# An antibody Fv against a FeoA domain: reading the interface

The binder covers a helical patch and the neighbouring strands of a FeoA domain-containing protein from Lachnospiraceae. This surface offers aromatic and aliphatic side chains, exposed backbone and a few charges.

Target sequence: MESLMNAKSGEVCTIKWMVGNPAVMDWIRGYDIEEGSQIQVIQQYSGSVIIGHGGVRLALDKTTAERIKI

Starting Fv: VH: QVQLVQSGAEVKKPGSSVKVSCKASGGTFSRYSIGWVRQAPGQGLEWVGSVNAFFGTANYARKFQGRVTITADKSSNIAYMELTSLRFEDTAVYYCARLDGPYTDGGRAFPVGVEAVWGQGTTVTVSS VL: QSALTQPPSASGSPGQSVTISCTGTYNDVGYLNLVSWYQQHAGKVPKLMIFEASNRPSGVPDRFSGSKSGNTASLTVSGLQAEDEADYYCSSIDLTLRRVVFGGGTKLTVL

Here is the predicted structure of the unmutated complex.
Amino acid sequence: MESLMNAKSGEVCTIKWMVGNPAVMDWIRGYDIEEGSQIQVIQQYSGSVIIGHGGVRLALDKTTAERIKI
Amino acid sequence: QVQLVQSGAEVKKPGSSVKVSCKASGGTFSRYSIGWVRQAPGQGLEWVGSVNAFFGTANYARKFQGRVTITADKSSNIAYMELTSLRFEDTAVYYCARLDGPYTDGGRAFPVGVEAVWGQGTTVTVSS
Amino acid sequence: QSALTQPPSASGSPGQSVTISCTGTYNDVGYLNLVSWYQQHAGKVPKLMIFEASNRPSGVPDRFSGSKSGNTASLTVSGLQAEDEADYYCSSIDLTLRRVVFGGGTKLTVL
């Protein structure tokens, strides 16, 4: 089970679980991004990642992305 | 489509305060940043600050730190910008807009690629 | 002061193409594709023309295009028309300072 921070740009991932700051994870879930969701890694870089799902794009910092397992 | 509707024009004296409102209709801003951008006569666009109602946090341009307060009430879909200790150079049109982040110094996540929507602007005139 | 550098003016004749540059740093223009372009006619609110460096909102003519290379974003207006005469602003997010930044604006004149 890998961290989202280890995914490559362009990769499509299925979220296995999200265990991090509850407020931030609840904010993300409000975009219908949750365990079982397929997301695309739009851009990956050392301090953050941009993910896409259903036409929505979110920028996530390293701390948040590390707590999302794929 | 989301529309942003702002409160009416204000004429203020130096040293006073102004509070401008921005109401979202046709949608919500609870998961987005609402930014405030001003434009003095004949000048360019200048970011004042932004707020995200979900996290309850605001971020301000350095120039305005200490005399601007930006808030949001997600239950009513209204954001506010209050600017205190008004000066003549604060005379400008103040716009609210739904923009990409940022919304906090400690922000962990924010939406990107958001199609911006602008309010109609609120003219604030500071004169004696 | 603007954080992003634009030429103060640009011009072209009807039917020609004009490109307006927007230069920043890695942390505001180069890092992510977050550059937006706004058109503002005199006395009007800004209108979004391009977002994410190259995407057009619905209703924006395809003669408006955006691109980015390194730390420079570009807005190209092809097939110039008289109504394109306006001020144009680029905008992005400075990730180091965590704030929105604007260019100083470019006055486009159609000759």
């Amino acid at each position: 089970m890998e961290s989202l921070m280890n995914a490559k740009s362009g990769e499509v991932c299925t979220i296995k679980w999200m265990v991090g700051n509850p407020a931030v994870m609840d904010w993300i879930r409000g975009y219908d991004i949750e365990e079982g969701s397929q997301i695309q890694v739009i851009q990956q870089y050392s301090g953050s990642v941009i993910i896409g799902h259903g036409g929505v794009r979110l920028a996530l910092d390293k701390t948040t992305a590390e707590r999302i397992k794929i | 489509q989301v529309q942003l509707v702002q409160s009416g024009a204000e004429v203020k004296k130096p040293g006073s305060s102004v509070k401008v409102s921005c109401k979202a209709s046709g949608g919500t801003f609870s998961r987005y940043s609402i930014g405030w951008v001003r434009q003095a006569p004949g000048q360019g666009l200048e970011w004042v600050g932004s707020v995200n109602a979900f996290f309850g946090t605001a971020n301000y341009a350095r120039k305005f730190q200490g005399r601007v307060t930006i808030t949001a009430d997600k239950s009513s879909n209204i954001a506010y910008m209050e600017l205190t200790s008004l000066r003549f150079e604060d005379t400008a049109v103040y716009y609210c807009a739904r923009l990409d982040g940022p919304y906090t110094d400690g922000g962990r996540a924010f939406p990107v690629g958001v199609e911006a929507v602008w309010g109609q602007g609120t003219t604030v005139t500071v004169s004696s | 002061q603007s954080a992003l550098t634009q030429p103060p003016s640009a011009s072209g004749s009807p039917g020609q193409s004009v490109t307006i540059s927007c230069t920043g740093t890695y942390n505001d223009v180069g890092y992510l594709n977050l550059v937006s372009w706004y058109q503002q006619h005199a006395g009007k609110v800004p209108k979004l023309m391009i977002f994410e460096a190259s995407n057009r909102p619905s209703g924006v003519p395809d003669r408006f295009s955006g691109s980015k290379s390194g730390n420079t974003a570009s807005l190209t207006v092809s097939g110039l028309q008289a109504e394109d005469e306006a001020d144009y602003y680029c905008s992005s997010i400075d990730l180091t300072l965590r704030r929105v930044v604007f260019g100083g604006g470019t006055k486009l004149t159609v000759l």

Numbering runs sequentially along each chain, without an antibody numbering scheme. All structures, and all verdicts on whether binding rises, falls or holds, come from computation rather than experiment.

At the start, heavy-chain R31, F54, F55, A109 and P111 surround target W27. Heavy-chain R108, F110 and V112, in CDR-H3, form backbone hydrogen bonds with target D61, A59 and R57, respectively. The light chain meets target Q43, Y45, I50 and R57. Each mutant is built on the running best and compared with it.

## The helical face and its neighbours

Heavy-chain A109F is predicted to bind worse. The alanine rests against target W27, whereas the phenylalanine mutant yields no reliable binding arrangement. A ring may be too bulky here, though there are no new contacts to confirm that.

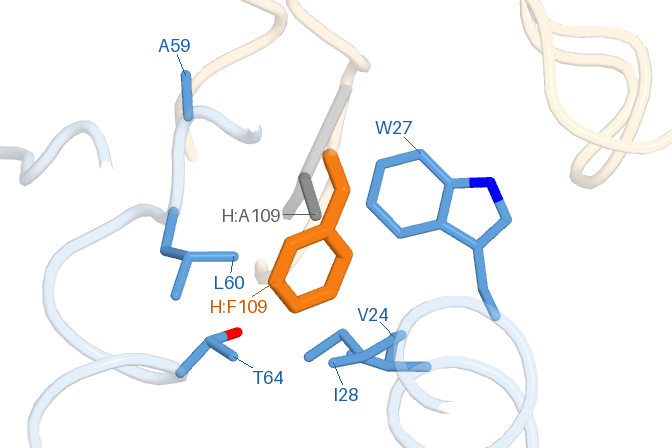
Heavy-chain A109F near target V24, W27 and A59, with the old side chain gray, the new one orange and target residues blue. In every panel, a dashed line is a polar contact in that particular model; only those that persist from model to model count as bonds in the text.

Heavy-chain R31N with V112P is far less likely to bind, by the model. Originally, R31 packs and hydrogen-bonds against target W27 and Y31, while V112 touches target I50 and pairs its backbone with R57. The mutant cannot be placed with confidence. Asparagine has less reach, and proline lacks a backbone NH, so either could be responsible.

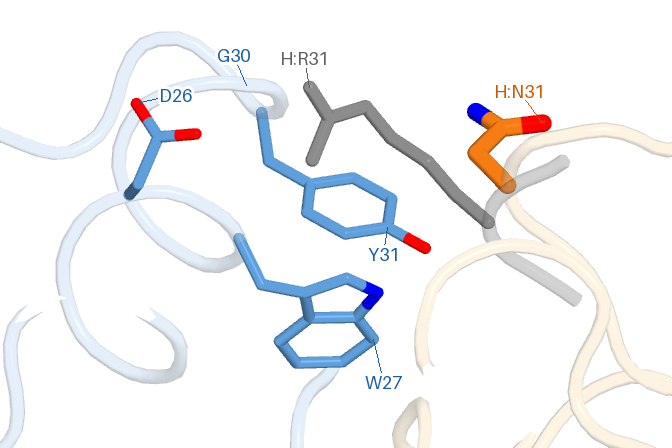
Heavy-chain R31N, laid onto the earlier pose, beside target D26, W27, G30 and Y31.

With heavy-chain F54M and light-chain E52D, predicted affinity is lower. The aspartate keeps the salt bridge to target R57 but loses glutamate's packing. The methionine touches target G30 instead of W27, and heavy-chain A109 and P111 also leave W27. A looser enclosure of that tryptophan may explain the decline.

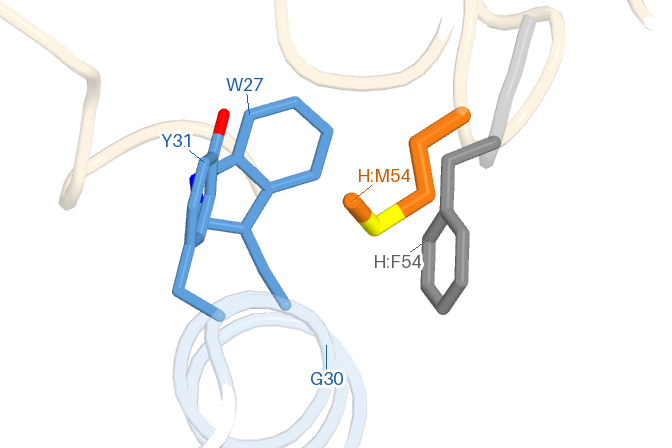
Heavy-chain F54M near target W27, G30 and Y31, with the old binder laid onto the new pose.

Heavy-chain P111A plus light-chain L32G is predicted to bind much more weakly. The proline lies against target W27 and the leucine against target Q43 and I50. Both edits remove nonpolar surface, and no dependable pose remains to show which matters more.

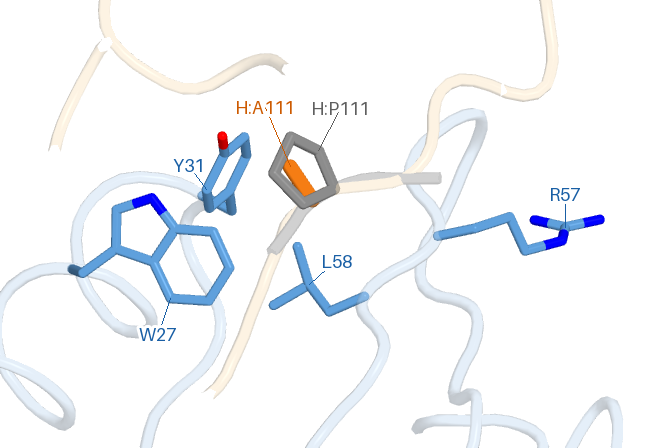
Heavy-chain P111A among target W27, Y31, R57 and L58.

## The CDR-H3 loop

Heavy-chain D100P with R108W is predicted to bind far more tightly. Neither residue at position 100 has a lasting target contact. R108 packs against target V24 and D61, whereas tryptophan spreads over target S48, A59, L60 and D61, keeping the backbone pairing with D61 and adding further hydrogen bonding to it. The broad ring plausibly covers this surface better, though proline might also stiffen the loop. Both edits enter the running best.

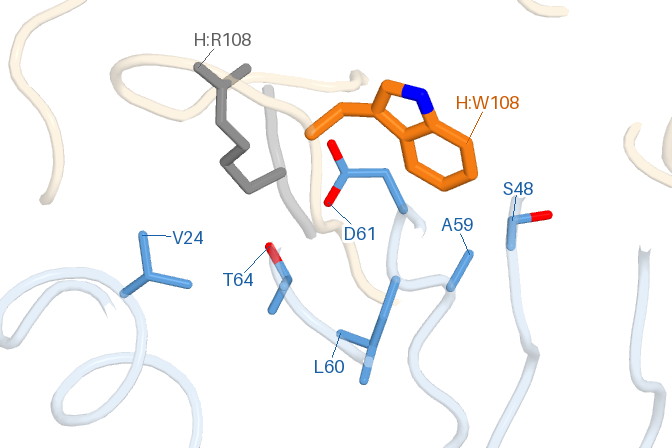
Heavy-chain R108W beside target S48, A59, L60 and D61.

Predicted affinity is higher again with heavy-chain V114D and light-chain T96S. Neither position touches the target steadily, before or after. Elsewhere, light-chain Y26 gains packing on target Y45, and light-chain Y31 hydrogen-bonds to that residue's backbone. Any benefit seems indirect, and the contacts cannot assign it. Both edits are carried forward.

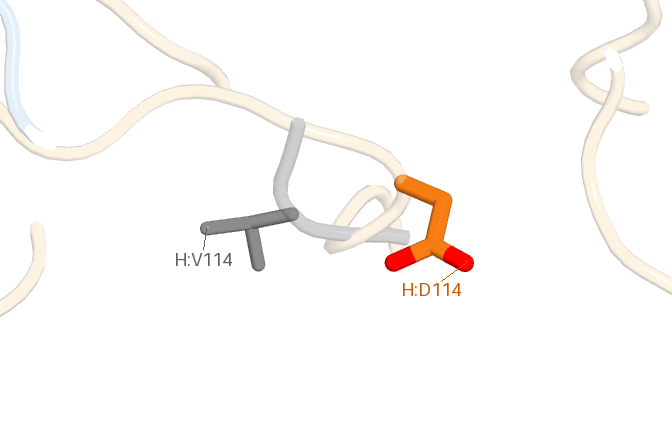
Heavy-chain V114D, with the old binder laid onto the new pose and no target residue close enough to draw.

## Around target W27 and Y31

Heavy-chain Y32F with F55Y is expected to hurt considerably. Without its hydroxyl, residue 32 only grazes target Y31, against which it previously packed. Residue 55 gains a hydroxyl and still covers target A23, V24 and W27. Heavy-chain R31 trades a hydrogen bond to the backbone of target W27 for one to G30. These modest shifts do not readily explain so large a loss.

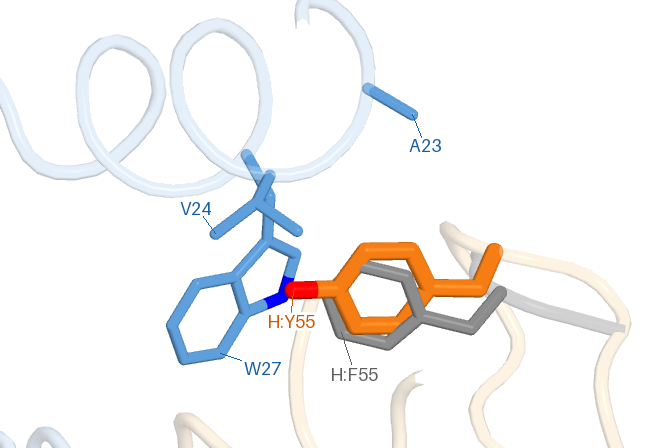
Heavy-chain F55Y against target A23, V24 and W27.

The mutant with heavy-chain F110M and G113P is predicted to bind far worse. Methionine keeps the backbone bond to target A59 but loses phenylalanine's packing there, and proline gives up glycine's faint contact with target R57. The pose shifts, and heavy-chain R31 loses its hydrogen bonds to target W27. Lost packing or a constrained loop could each be the cause.

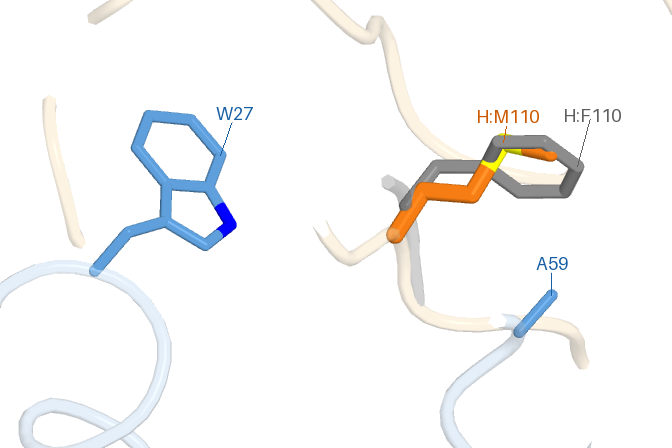
Heavy-chain F110M near target W27 and A59.

Heavy-chain P111A with E115D leaves predicted affinity about the same, and the running best stays. Proline's packing on target W27 gives way to glancing contacts with W27, Y31, R57 and L58, while position 115 makes no steady contact in either form. Alanine thus seems tolerable at 111. That casts suspicion on light-chain L32G in the earlier pairing, although the background has since changed.

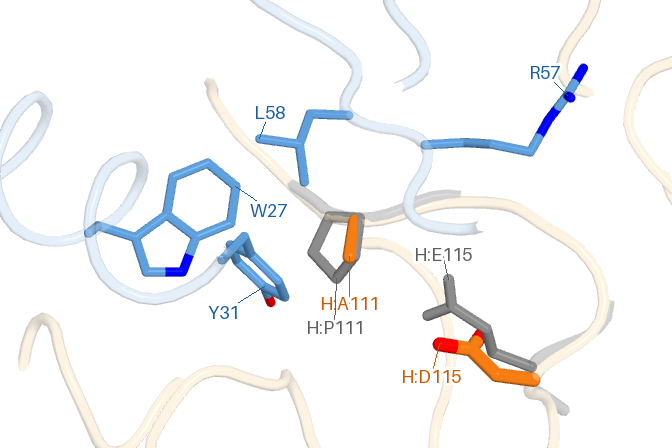
Heavy-chain P111A and E115D, with target W27, Y31, R57 and L58.

Combining heavy-chain R31H and light-chain L32Q makes binding much less likely, by the model. Histidine preserves the main-chain hydrogen bonds to target W27 and Y31 but lacks arginine's bonds to the backbone of target D26 and W27. Glutamine exchanges leucine's contact with target Q43 for packing on Y45 and a hydrogen bond to S48, while light-chain Y26 and Y31 lose hold of Y45. The new polar contact apparently cannot offset the disturbances in both chains.

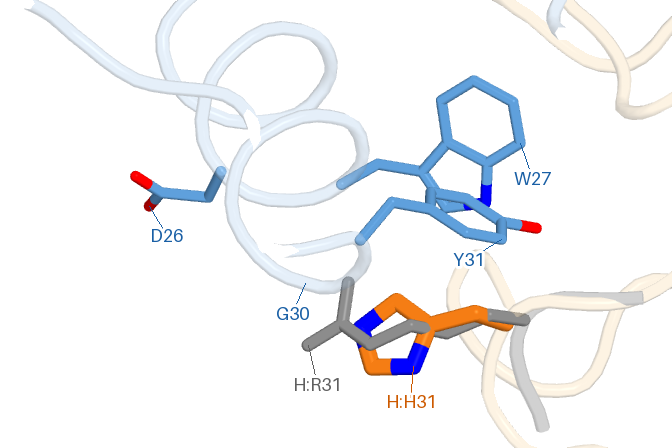
Heavy-chain R31H beside target D26, W27, G30 and Y31.

Heavy-chain F54G with light-chain Y31F gives much lower predicted affinity. Glycine abandons phenylalanine's packing on target D26 and W27. The light-chain ring still touches target Y45 and S48 but no longer hydrogen-bonds to them. Uncovering W27 is a plausible cost, as with F54M, but neither edit is isolated.

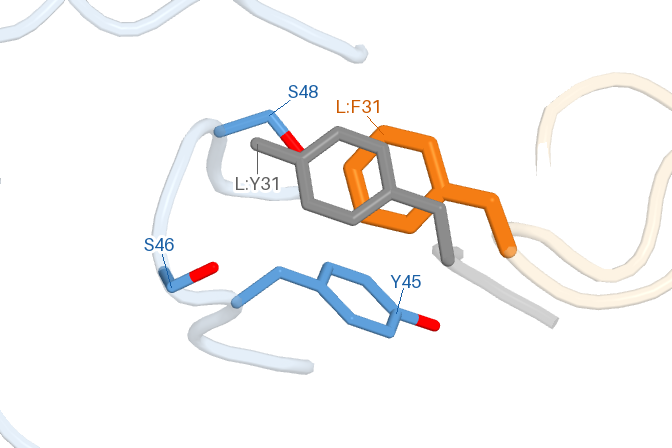
Light-chain Y31F near target Y45, S46 and S48.

Heavy-chain A109Y alone is predicted to bind far more weakly. Tyrosine extends alanine's contact with target W27 to Y31 and L58, yet heavy-chain W108 loses a hydrogen bond to target D61, and light-chain contacts with target Y45 and S48 thin out. Together with A109F, this suggests that a large ring here disturbs the surrounding fit.

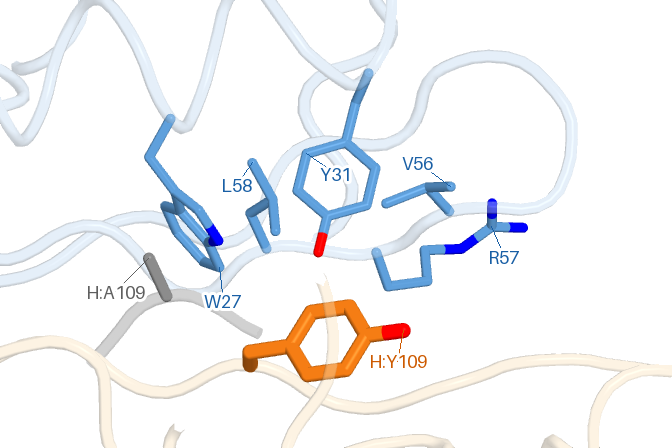
Heavy-chain A109Y near target W27, Y31 and L58, with the old binder laid onto the new pose.

## The strands and their flanking loops

Heavy-chain W108R with light-chain Y31G is expected to hurt badly. Arginine retains packing and backbone pairing with target D61 but loses tryptophan's coverage of S48, A59 and L60. Glycine replaces tyrosine's contacts at target Y45, S46 and S48 with a backbone bond to G47. Both edits remove an aromatic ring, so this mutant alone cannot apportion the loss.

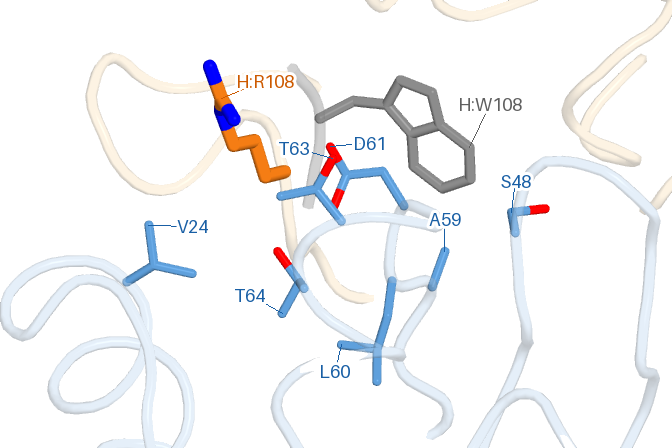
Heavy-chain W108R beside target S48, A59, L60 and D61.

Predicted affinity is also far lower for heavy-chain W108T with light-chain N55L. Position 55 only brushes target R57 in either form. Threonine hydrogen-bonds to target D61 but, like arginine, leaves S48, A59 and L60 uncovered, suggesting that polar contact cannot replace the ring's packing.

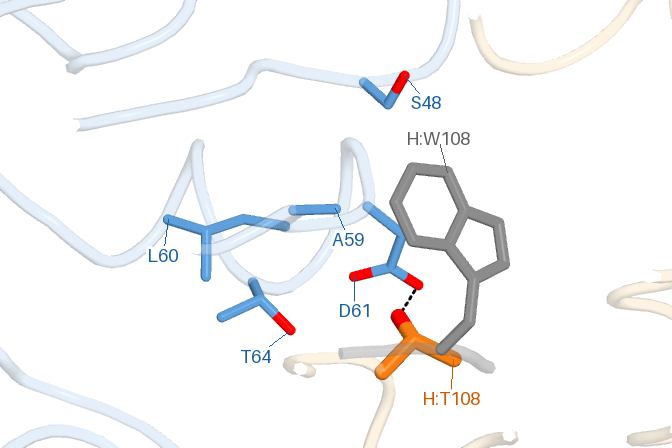
Heavy-chain W108T near target S48, A59, L60 and D61.

Heavy-chain F54K plus V112D is predicted to bind much worse. Lysine contacts target G30 instead of D26 and W27. Aspartate still touches target R57, but its backbone pairs with G55 instead, and the whole pose shifts. Although an acid beside an arginine looks attractive, these charges may be poor substitutes for the original nonpolar packing.

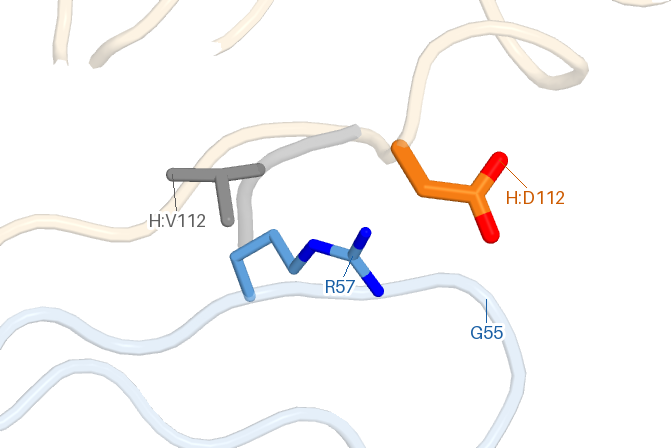
Heavy-chain V112D near target G55 and R57, with the old binder laid onto the new pose.

Light-chain Y31G alone is predicted to bind more tightly and becomes the running best. Tyrosine's contacts with target Y45, S46 and S48 disappear, and the glycine backbone hydrogen-bonds to target Q43. Neighbouring light-chain L32 gains packing on target Y45, S48 and V49, so removing the ring probably lets the loop settle differently. This design differs from the W108R and Y31G mutant only at heavy-chain 108, which ties that mutant's large predicted loss to replacing the tryptophan.

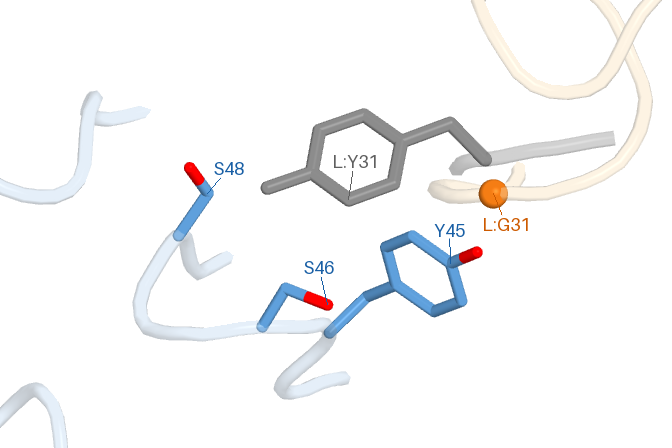
Light-chain Y31G beside target Y45, S46 and S48.

## What the target asks of a binder

The best design overall carries heavy-chain D100P, R108W and V114D with light-chain Y31G and T96S. It has a confidently modelled interface and is predicted to bind far better than the starting Fv.

Final Fv: VH: QVQLVQSGAEVKKPGSSVKVSCKASGGTFSRYSIGWVRQAPGQGLEWVGSVNAFFGTANYARKFQGRVTITADKSSNIAYMELTSLRFEDTAVYYCARLPGPYTDGGWAFPVGDEAVWGQGTTVTVSS VL: QSALTQPPSASGSPGQSVTISCTGTYNDVGGLNLVSWYQQHAGKVPKLMIFEASNRPSGVPDRFSGSKSGNTASLTVSGLQAEDEADYYCSSIDLSLRRVVFGGGTKLTVL

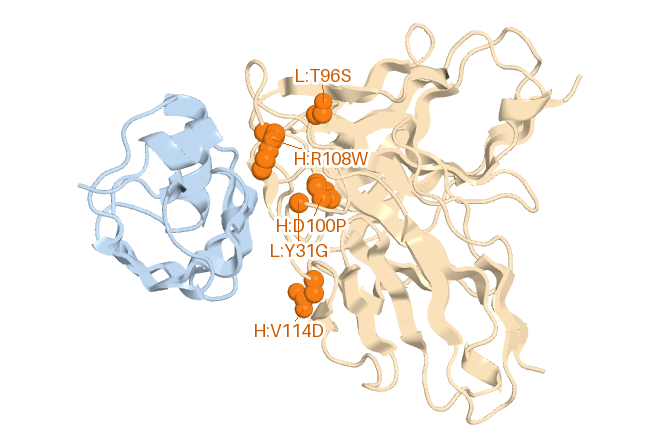
The final complex, with the target pale blue, the binder pale orange and side chains that differ from the start as orange spheres.

Along the strand, the predictions favor tryptophan at heavy-chain 108, covering target S48, A59, L60 and D61. They also favor keeping heavy-chain F110 and V112, which combine nonpolar packing with backbone bonds to target A59 and R57.

Around target W27, the favored arrangement has phenylalanines at heavy-chain 54 and 55, arginine at 31, a small alanine at 109, and proline or alanine at 111. In the light chain, it has glycine at 31, leucine at 32 lying across the target's Q43 to I50 region, and glutamate at 52 paired with target R57.

The clearest things to avoid, by the model, are aromatic bulk at heavy-chain 109 and loss of the tryptophan at 108. Proline at heavy-chain 112 or 113, charge at 54 or 112, and glycine or glutamine at light-chain 32 also look unfavorable, though that evidence comes only from paired edits.